The surface this nanobody covers is a mix of loops and helices, with charged side chains beside hydrophobic ones. It belongs to a thioesterase domain-containing protein from the Terrabacteria group.

Target sequence: MKGRETFVDISSAEIVEQINTTREGSVWEILDIKLLSAEKDRVVATMPIGPNHRQQVGYLHGGISVVLAESLASLGTVLNIDASRQMAFGLEINANHLRPKREGQLTGVATPIHRGRTTHVWEIKISDENDKLVCVSRCTVAVVDRPPDNGNPFEKKLPSFG

Starting nanobody: QVQLVESGGGLVQAGGSLRLSCAVSGRKVNRLSFGWFRQAPGKEREFVAGIQGFGVARYVADSAKGRFTISRDNAKNSVYLQMDSLKPEDTALYYCAASERLGGIRVSRPGEYDYWGQGTQVTVSS

Folding the sequences together gives this model.
Amino acid sequence: MKGRETFVDISSAEIVEQINTTREGSVWEILDIKLLSAEKDRVVATMPIGPNHRQQVGYLHGGISVVLAESLASLGTVLNIDASRQMAFGLEINANHLRPKREGQLTGVATPIHRGRTTHVWEIKISDENDKLVCVSRCTVAVVDRPPDNGNPFEKKLPSFG
Amino acid sequence: QVQLVESGGGLVQAGGSLRLSCAVSGRKVNRLSFGWFRQAPGKEREFVAGIQGFGVARYVADSAKGRFTISRDNAKNSVYLQMDSLKPEDTALYYCAASERLGGIRVSRPGEYDYWGQGTQVTVSS
Repeated sequence: MKGRETFVDISSAEIVEQINTTREGSVWEILDIKLLSAEKDRVVATMPIGPNHRQQVGYLHGGISVVLAESLASLGTVLNIDASRQMAFGLEINANHLRPKREGQLTGVATPIHRGRTTHVWEIKISDENDKLVCVSRCTVAVVDRPPDNGNPFEKKLPSFG
Repeated sequence: QVQLVESGGGLVQAGGSLRLSCAVSGRKVNRLSFGWFRQAPGKEREFVAGIQGFGVARYVADSAKGRFTISRDNAKNSVYLQMDSLKPEDTALYYCAASERLGGIRVSRPGEYDYWGQGTQVTVSS
């Protein structure tokens, strides 16, 4: 009985504020990814298209869209597990790049296809500022129990979000 | 060098409220995870409330559920424990603890924390 903790749900607005204020030192800062909404069945973020997002001839690099997609799927999975007892890490991601872009702003929307005990599968649709589809992605995130508290020195590492 | 300094303790009547503060120096609070622990005389240190620095979850001990709330203030670089509906059994020395790990920690485990404050005394009289 003593020492037991109760998980307290946090609102979408509070999650958005916390995530957006802890981007320093991460790819979210480098790519200027900003979270807009964080619900268990829908995660939304934006990302501009600037110099850090372009490939050598000036178009949005398709892999950068994949970074956004995986980031949203990973966060979505974390919202659906008890992160104190479970870990989430990307297992597979695929993407179809449907529209070239040189500039503008992207909006990514992740929704779950499957939320199982050991795997979560997300669909991510990324659209531009004119609501034109730029990328469609599917991401599988593995969910594993944290190792027992019996001497794993790697437990001090930050958990992977994808 | 991260340092934690608790304040806000004192004597309070049963049913009253206190807000404990944990002033953090040497690191921004949004770059750490935090826990509040307490220790009554003759008892082991026990978990009260915690927050992961990545910020998707807060936790509270069952004994404090509905009465205590942990929060952060990035502008003041501080962590708070709001304690409402205080009872004599809440009397203890309260400690703030911080971890370099931003997420995926077991907030109730003292071994997860790298830095500890000196504590602030809370005394609840009937």

Every structure and effect here comes from comparing computed predictions, and none is measured. Each variant is built on the best design so far, the incumbent, and judged against it. Edited residues are always the binder's, and the partners they touch are the target's. Numbering is sequential along each chain and follows no antibody scheme.

## Variant 1: CDR2 and CDR3

Problem: Binder F54 rests against target I19 and F161, and S108 hydrogen-bonds to E5. R58 pairs backbones with V8, touches I10 and forms a salt bridge with E14. How do F54->M, R58->I and S108->K alter the interaction?

Solution: The predicted interaction is diminished, so the starting design stays. No reliable pose emerges. Isoleucine cannot keep the salt bridge, but any of the edits could be responsible.

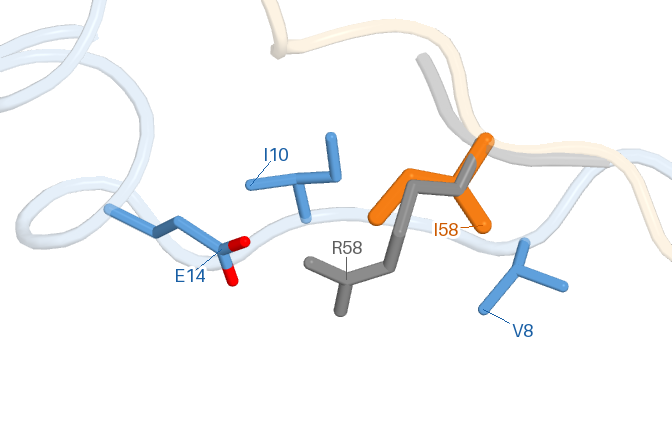
R58->I laid onto the earlier pose, with the old side chain gray, the new one orange and target V8, I10 and E14 blue. Only one of the repeated predictions is pictured each time, with dashes for its possible hydrogen bonds; the text goes by what most predictions agree on, which may be fewer bonds.

## Variant 2: Glycine in CDR1

Problem: R31 hydrogen-bonds to the backbone of target E24. Is R31->G likely to reinforce the interaction?

Solution: No, it is predicted to undermine it. The binder cannot be placed with confidence. Losing the side chain may cost that bond, and glycine may also loosen the loop.

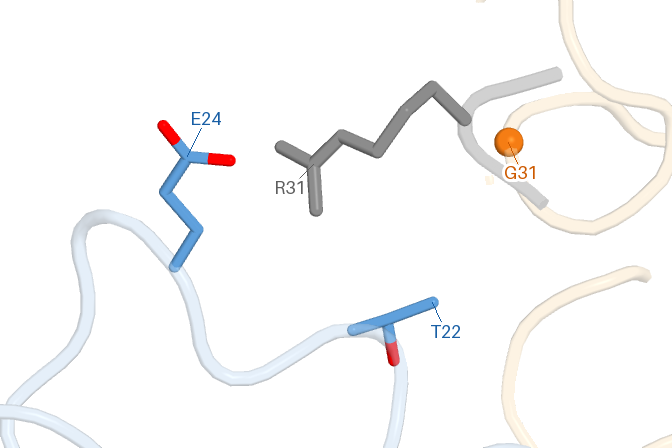
R31->G with target T22 and E24.

## Variant 3: An edit in each CDR

Problem: K28 has no steady partner, F54 touches target I19 and F161, and R101 leans on K156. Do K28->P, F54->L and R101->N make a stronger binder or a weaker one?

Solution: A stronger one, by prediction, and it becomes the incumbent. L54 keeps the contact with F161, while P28 and N101 hold nothing steadily. These contacts do not explain the gain.

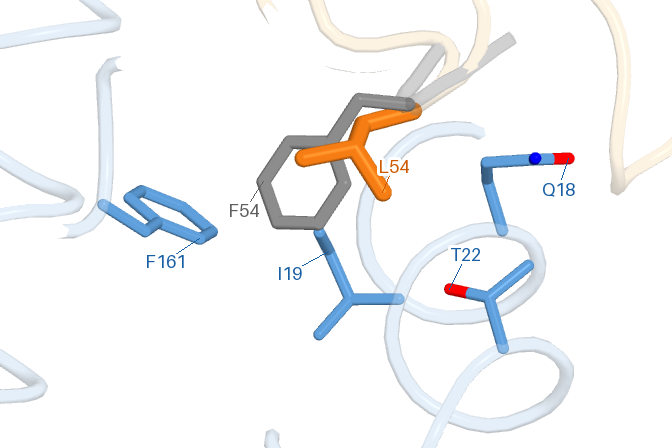
F54->L with target Q18, I19, T22 and F161.

## Variant 4: Charge in CDR2

Problem: G55 grazes target I10, I15 and Q18, R58 holds V8, I10 and E14, and I105 brushes A83 and S84. Does binding get worse or better with G55->D, R58->M and I105->T?

Solution: Far worse, the prediction says, with no dependable pose. Placing an acid near hydrophobic residues while removing a salt bridge is a plausible cause.

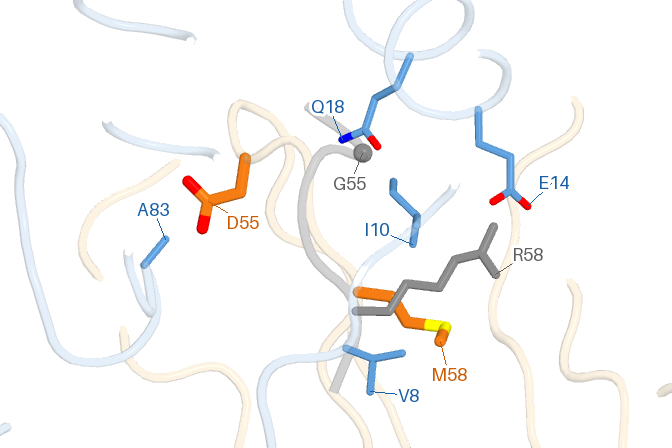
R58->M and G55->D with target V8, I10, E14, Q18 and A83.

## Variant 5: Proline and acids

Problem: R31 lightly touches target T22 and E24, and L54 meets F161. Y59 lies against E5, F7, D82 and S84, hydrogen-bonding to D82 and the backbone of A83 and S84. In what direction, if any, do R31->P, L54->E and Y59->D move binding?

Solution: Predicted binding moves sharply downward, and the pose is uncertain. Aspartate in place of the tyrosine may be repelled by target E5 and D82, though the other edits could contribute.

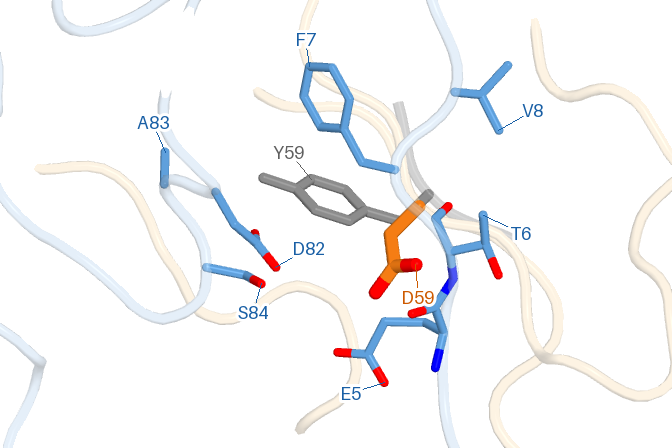
Y59->D laid onto the earlier pose, near target E5, F7, D82, A83 and S84.

## Variant 6: Histidine in CDR3

Problem: The backbone of G104 hydrogen-bonds to target R146. Would G104->H bind any differently from the incumbent?

Solution: Yes, more weakly, as modelled. H104 keeps that bond, adds one to the Q86 backbone and touches M87 and S160. However, binder R106 now sits near the likewise positive target R146, and binder N30 loses a hydrogen bond to T21. These costs may outweigh the added contacts.

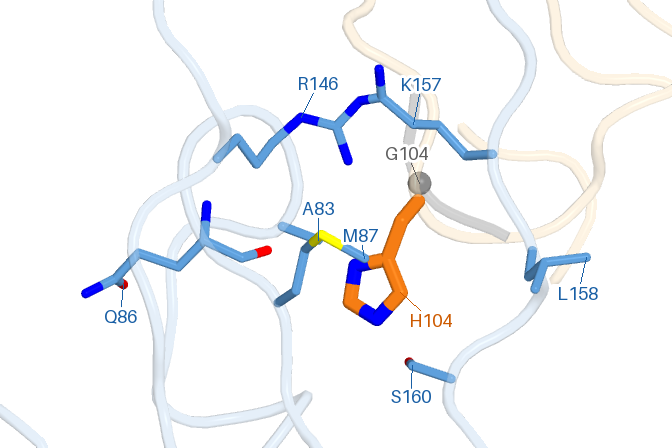
G104->H with target Q86, M87, R146 and S160.

## Variant 7: Isoleucine in CDR2

Problem: G55 only skims target I10, I15 and Q18. How does G55->I alter the interaction?

Solution: The predicted interaction is enhanced, and the edit is carried forward. I55 nestles against I10, I15, V78 and L79, probably covering a hydrophobic patch that glycine cannot reach. Its binder neighbour V56 trades contact with L79 for E14 and Q18.

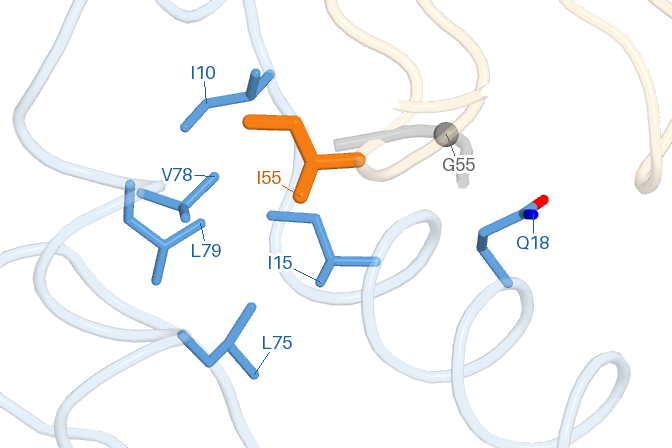
G55->I with target I10, I15, V78 and L79.

## Variant 8: Aspartate at 111

Problem: G111 makes only glancing contact with target K156. Is G111->D likely to reinforce the interaction?

Solution: No, it is expected to stay about as it is, and the incumbent remains. D111 lies near the negative target D149, which may offset any attraction to K156.

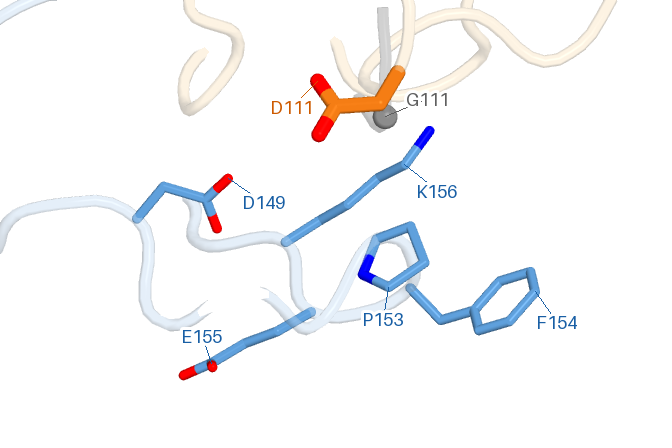
G111->D with target D149, E155 and K156.

## Variant 9: Positions 52 and 108

Problem: Q52 brushes target A83, while S108 touches and hydrogen-bonds to E5. Is the variant with Q52->L and S108->D a stronger binder or a weaker one?

Solution: A stronger predicted binder, and the new incumbent. L52 settles against A83 and S84, and D108 forms salt bridges with R4 and R85. Closer packing and complementary charge may both help, but their shares cannot be separated.

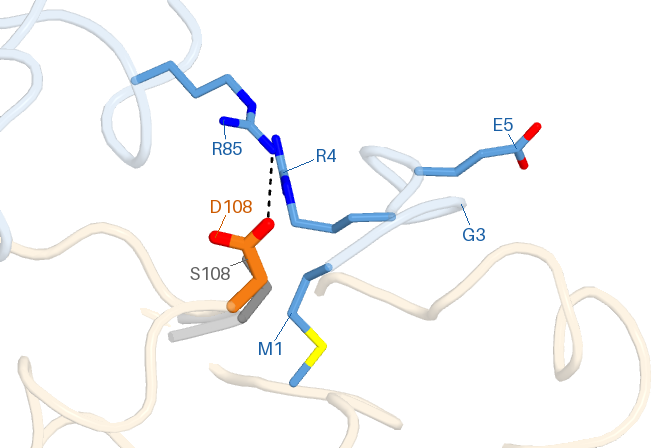
S108->D with target R4, E5 and R85.

## Variant 10: Positions 31 and 107

Problem: R31 now touches target T22 and hydrogen-bonds to the backbone of T22 and E24. V107 rests on S84 and bonds to it through its own backbone. Does binding get worse or better with R31->F and V107->P?

Solution: Worse, according to the prediction. F31 keeps only the packing against T22, and P107 merely grazes E5 and S84. Lost hydrogen bonds are a likely cause, since the phenyl ring has no donor and proline has no backbone NH.

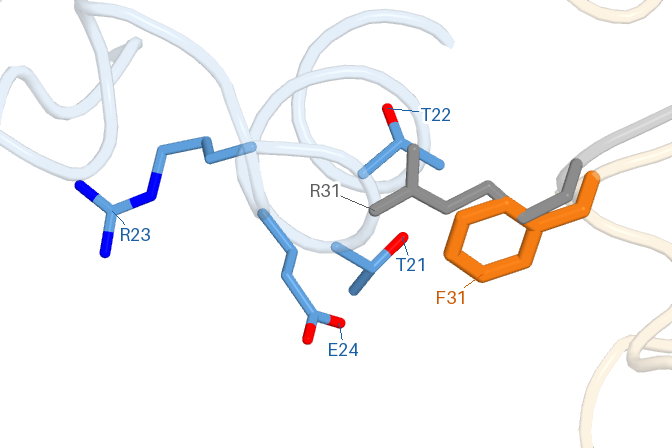
R31->F with target T21, T22, R23 and E24.

## Variant 11: Valines and a tyrosine

Problem: N30 hydrogen-bonds to target Q18 and T21 and touches T22. L52 sits on A83 and S84, while I105 skims those residues and R146. Which way, if any, do N30->V, L52->V and I105->Y move binding?

Solution: Steeply downward, as computed, and no trustworthy pose shows why. Valine cannot reproduce asparagine's side-chain hydrogen bonding, and the other edits may disturb the fit near S84.

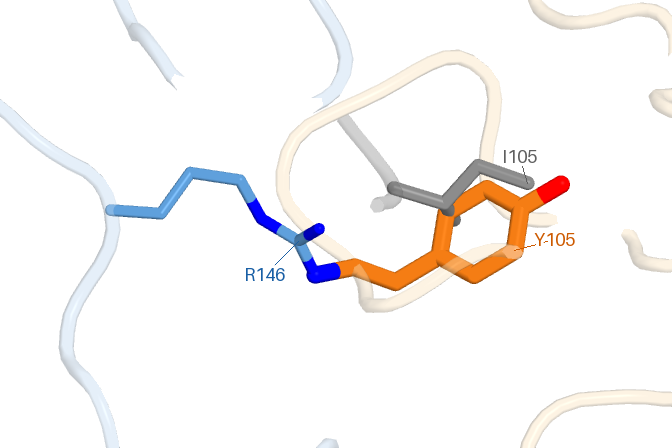
I105->Y with target R146.

## Variant 12: Positions 58, 59 and 114

Problem: R58 forms a salt bridge with target E14. Y59 now touches R4, T6 and S84 and hydrogen-bonds to D82, while D114 has no steady partner. Would R58->K, Y59->V and D114->N change binding?

Solution: Yes, the variant is predicted to bind more weakly. K58 preserves the salt bridge and pairs backbones with D9, but V59 reaches only T6, and binder V107 lets go of S84. This points toward the missing tyrosine without isolating it.

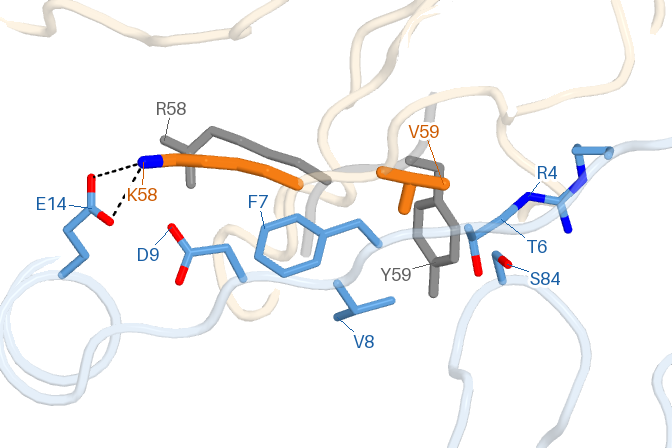
Y59->V and R58->K with target R4, T6, D9, E14 and S84.

## Variant 13: Positions 55 and 58

Problem: I55 now lies against target V78 and L79, and R58 pairs with E14. How do I55->V and R58->Y alter the interaction?

Solution: The modelled interaction is diminished. V55 keeps the same partners. Y58 touches V8 and I10, pairs backbones with V8 and hydrogen-bonds to E14. That neutral bond may be a poor substitute for a salt bridge, and binder D108 also loses its bridge to R4.

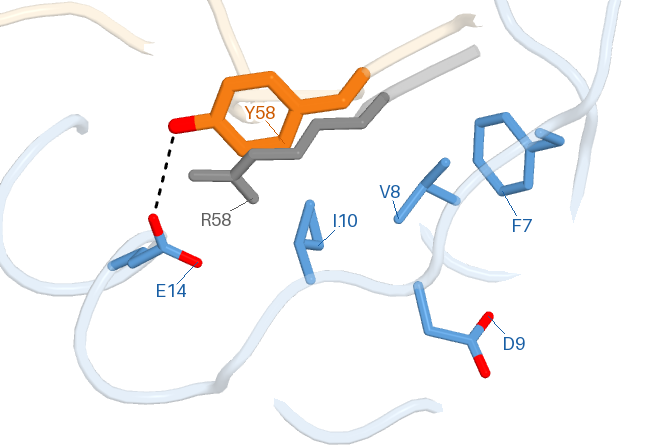
R58->Y with target V8, I10 and E14.

## Variant 14: Tyrosines for charged residues

Problem: R58 has its salt bridge with target E14, D108 bridges to R4 and R85, and D114 makes no lasting contact. Are R58->Y, D108->Y and D114->Y likely to reinforce the interaction?

Solution: No, they are expected to undermine it. In a shifted pose, Y58 hydrogen-bonds to V8 and E14, Y108 touches E5 and bonds to R85, and Y114 meets K157. The new contacts apparently fail to repay the lost charge pairs.

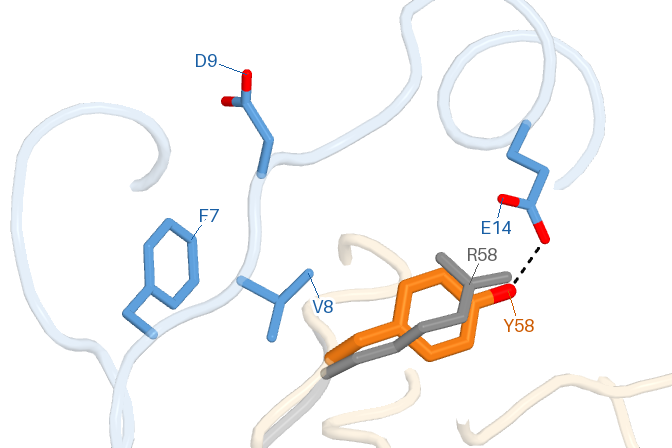
R58->Y with target F7, V8, D9 and E14.

## Variant 15: Proline in CDR2

Problem: I55 covers target V78 and L79. Does I55->P give a stronger binder or a weaker one?

Solution: A weaker one, by prediction. The pose shifts, and P55 retains only V78. Proline probably covers less of the hydrophobic patch, and its ring may constrain the loop unhelpfully.

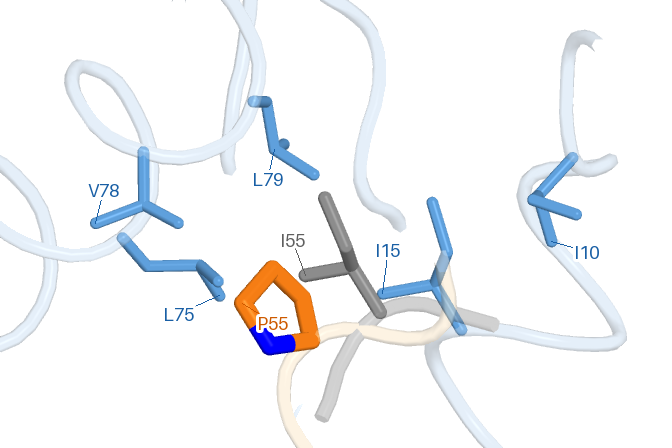
I55->P with target I10, I15, L75, V78 and L79.

## Variant 16: A charge reversal

Problem: E100 has no steady contact with the target. Does binding get worse or better with E100->R?

Solution: Most likely neither: predicted binding is about the same, and the edit is not kept. R100 finds no regular partner either, which may be why the charge matters little.

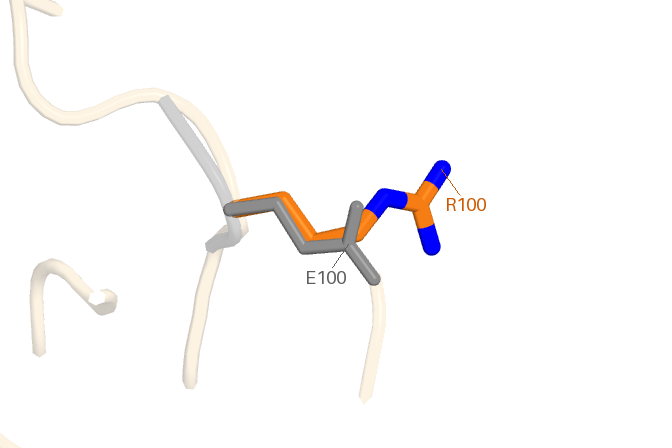
E100->R, with no target residue close enough to draw.

## Variant 17: Positions 54 and 59

Problem: L54 now rests on target I19, and Y59 engages R4, T6, D82 and S84. In what direction, if any, do L54->V and Y59->R move binding?

Solution: Far downward, in the prediction. The pose shifts, and V54 meets F161. R59 touches F7, bridges to E5 and D82 and hydrogen-bonds to S84, but it also approaches the positive R85, while binder K65 loses its salt bridge to E5. Repulsion and rearrangement may overwhelm the new pairings.

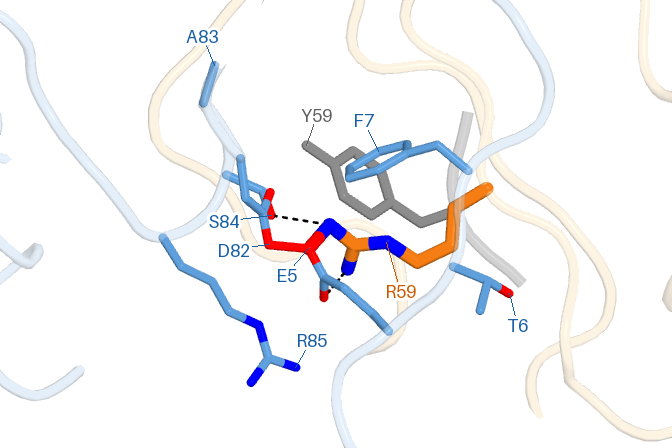
Y59->R with target E5, F7, D82, S84 and R85.

## Variant 18: Polar residues in CDR2

Problem: L52 lies against target A83 and S84, and L54 against I19. Would L52->Q and L54->H leave the nanobody binding any differently?

Solution: Yes, it is predicted to bind more weakly. The pose moves, Q52 keeps only A83, and H54 just brushes Q18, I19 and V78. Looser packing at either position could account for the drop.

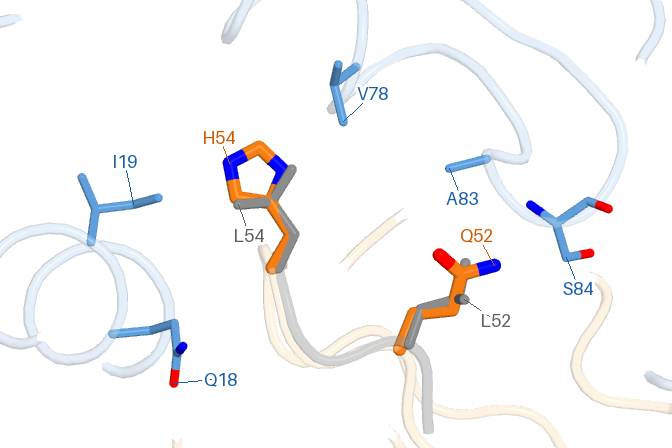
L52->Q and L54->H with target Q18, I19, V78, A83 and S84.

## What the target wants

The best design is variant 9, which carries K28->P, Q52->L, F54->L, G55->I, R101->N and S108->D. It is predicted to bind far better than the start, and its interface is modelled with confidence.

Final sequence: QVQLVESGGGLVQAGGSLRLSCAVSGRPVNRLSFGWFRQAPGKEREFVAGILGLIVARYVADSAKGRFTISRDNAKNSVYLQMDSLKPEDTALYYCAASENLGGIRVDRPGEYDYWGQGTQVTVSS

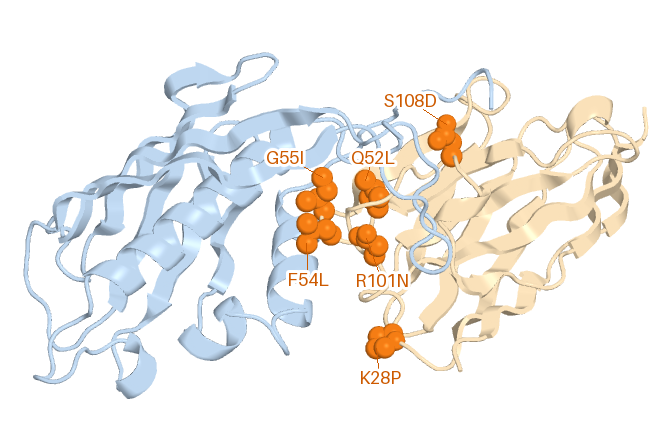
The final complex, with the target pale blue, the binder pale orange and the side chains that differ from the start as orange spheres.

The predictions favor aliphatic side chains at binder positions 52, 54 and 55. The clearest case is isoleucine at 55, against target V78 and L79, which beats both glycine and proline in single edits. Leucines at 52, against A83 and S84, and at 54, against I19, are also favored, though each arrives alongside other edits.

Around this packing, the predictions favor matched charges and hydrogen bonds. Binder D108 pairs with target R4 and R85, binder R58 with target E14, and binder Y59 packs its ring while bonding to target D82. Every variant that replaces one of these fares worse, although none does so in isolation. Single edits support arginine over glycine at 31, by the target backbone at T22 and E24, and glycine over histidine at 104, beside target R146.

The changes to avoid, by these predictions, are trading salt bridges for aromatic contacts, putting polar or charged residues on the hydrophobic face of CDR2, and placing proline at 31, 55 or 107. Charge edits at the peripheral positions 100 and 111 offer no clear predicted benefit.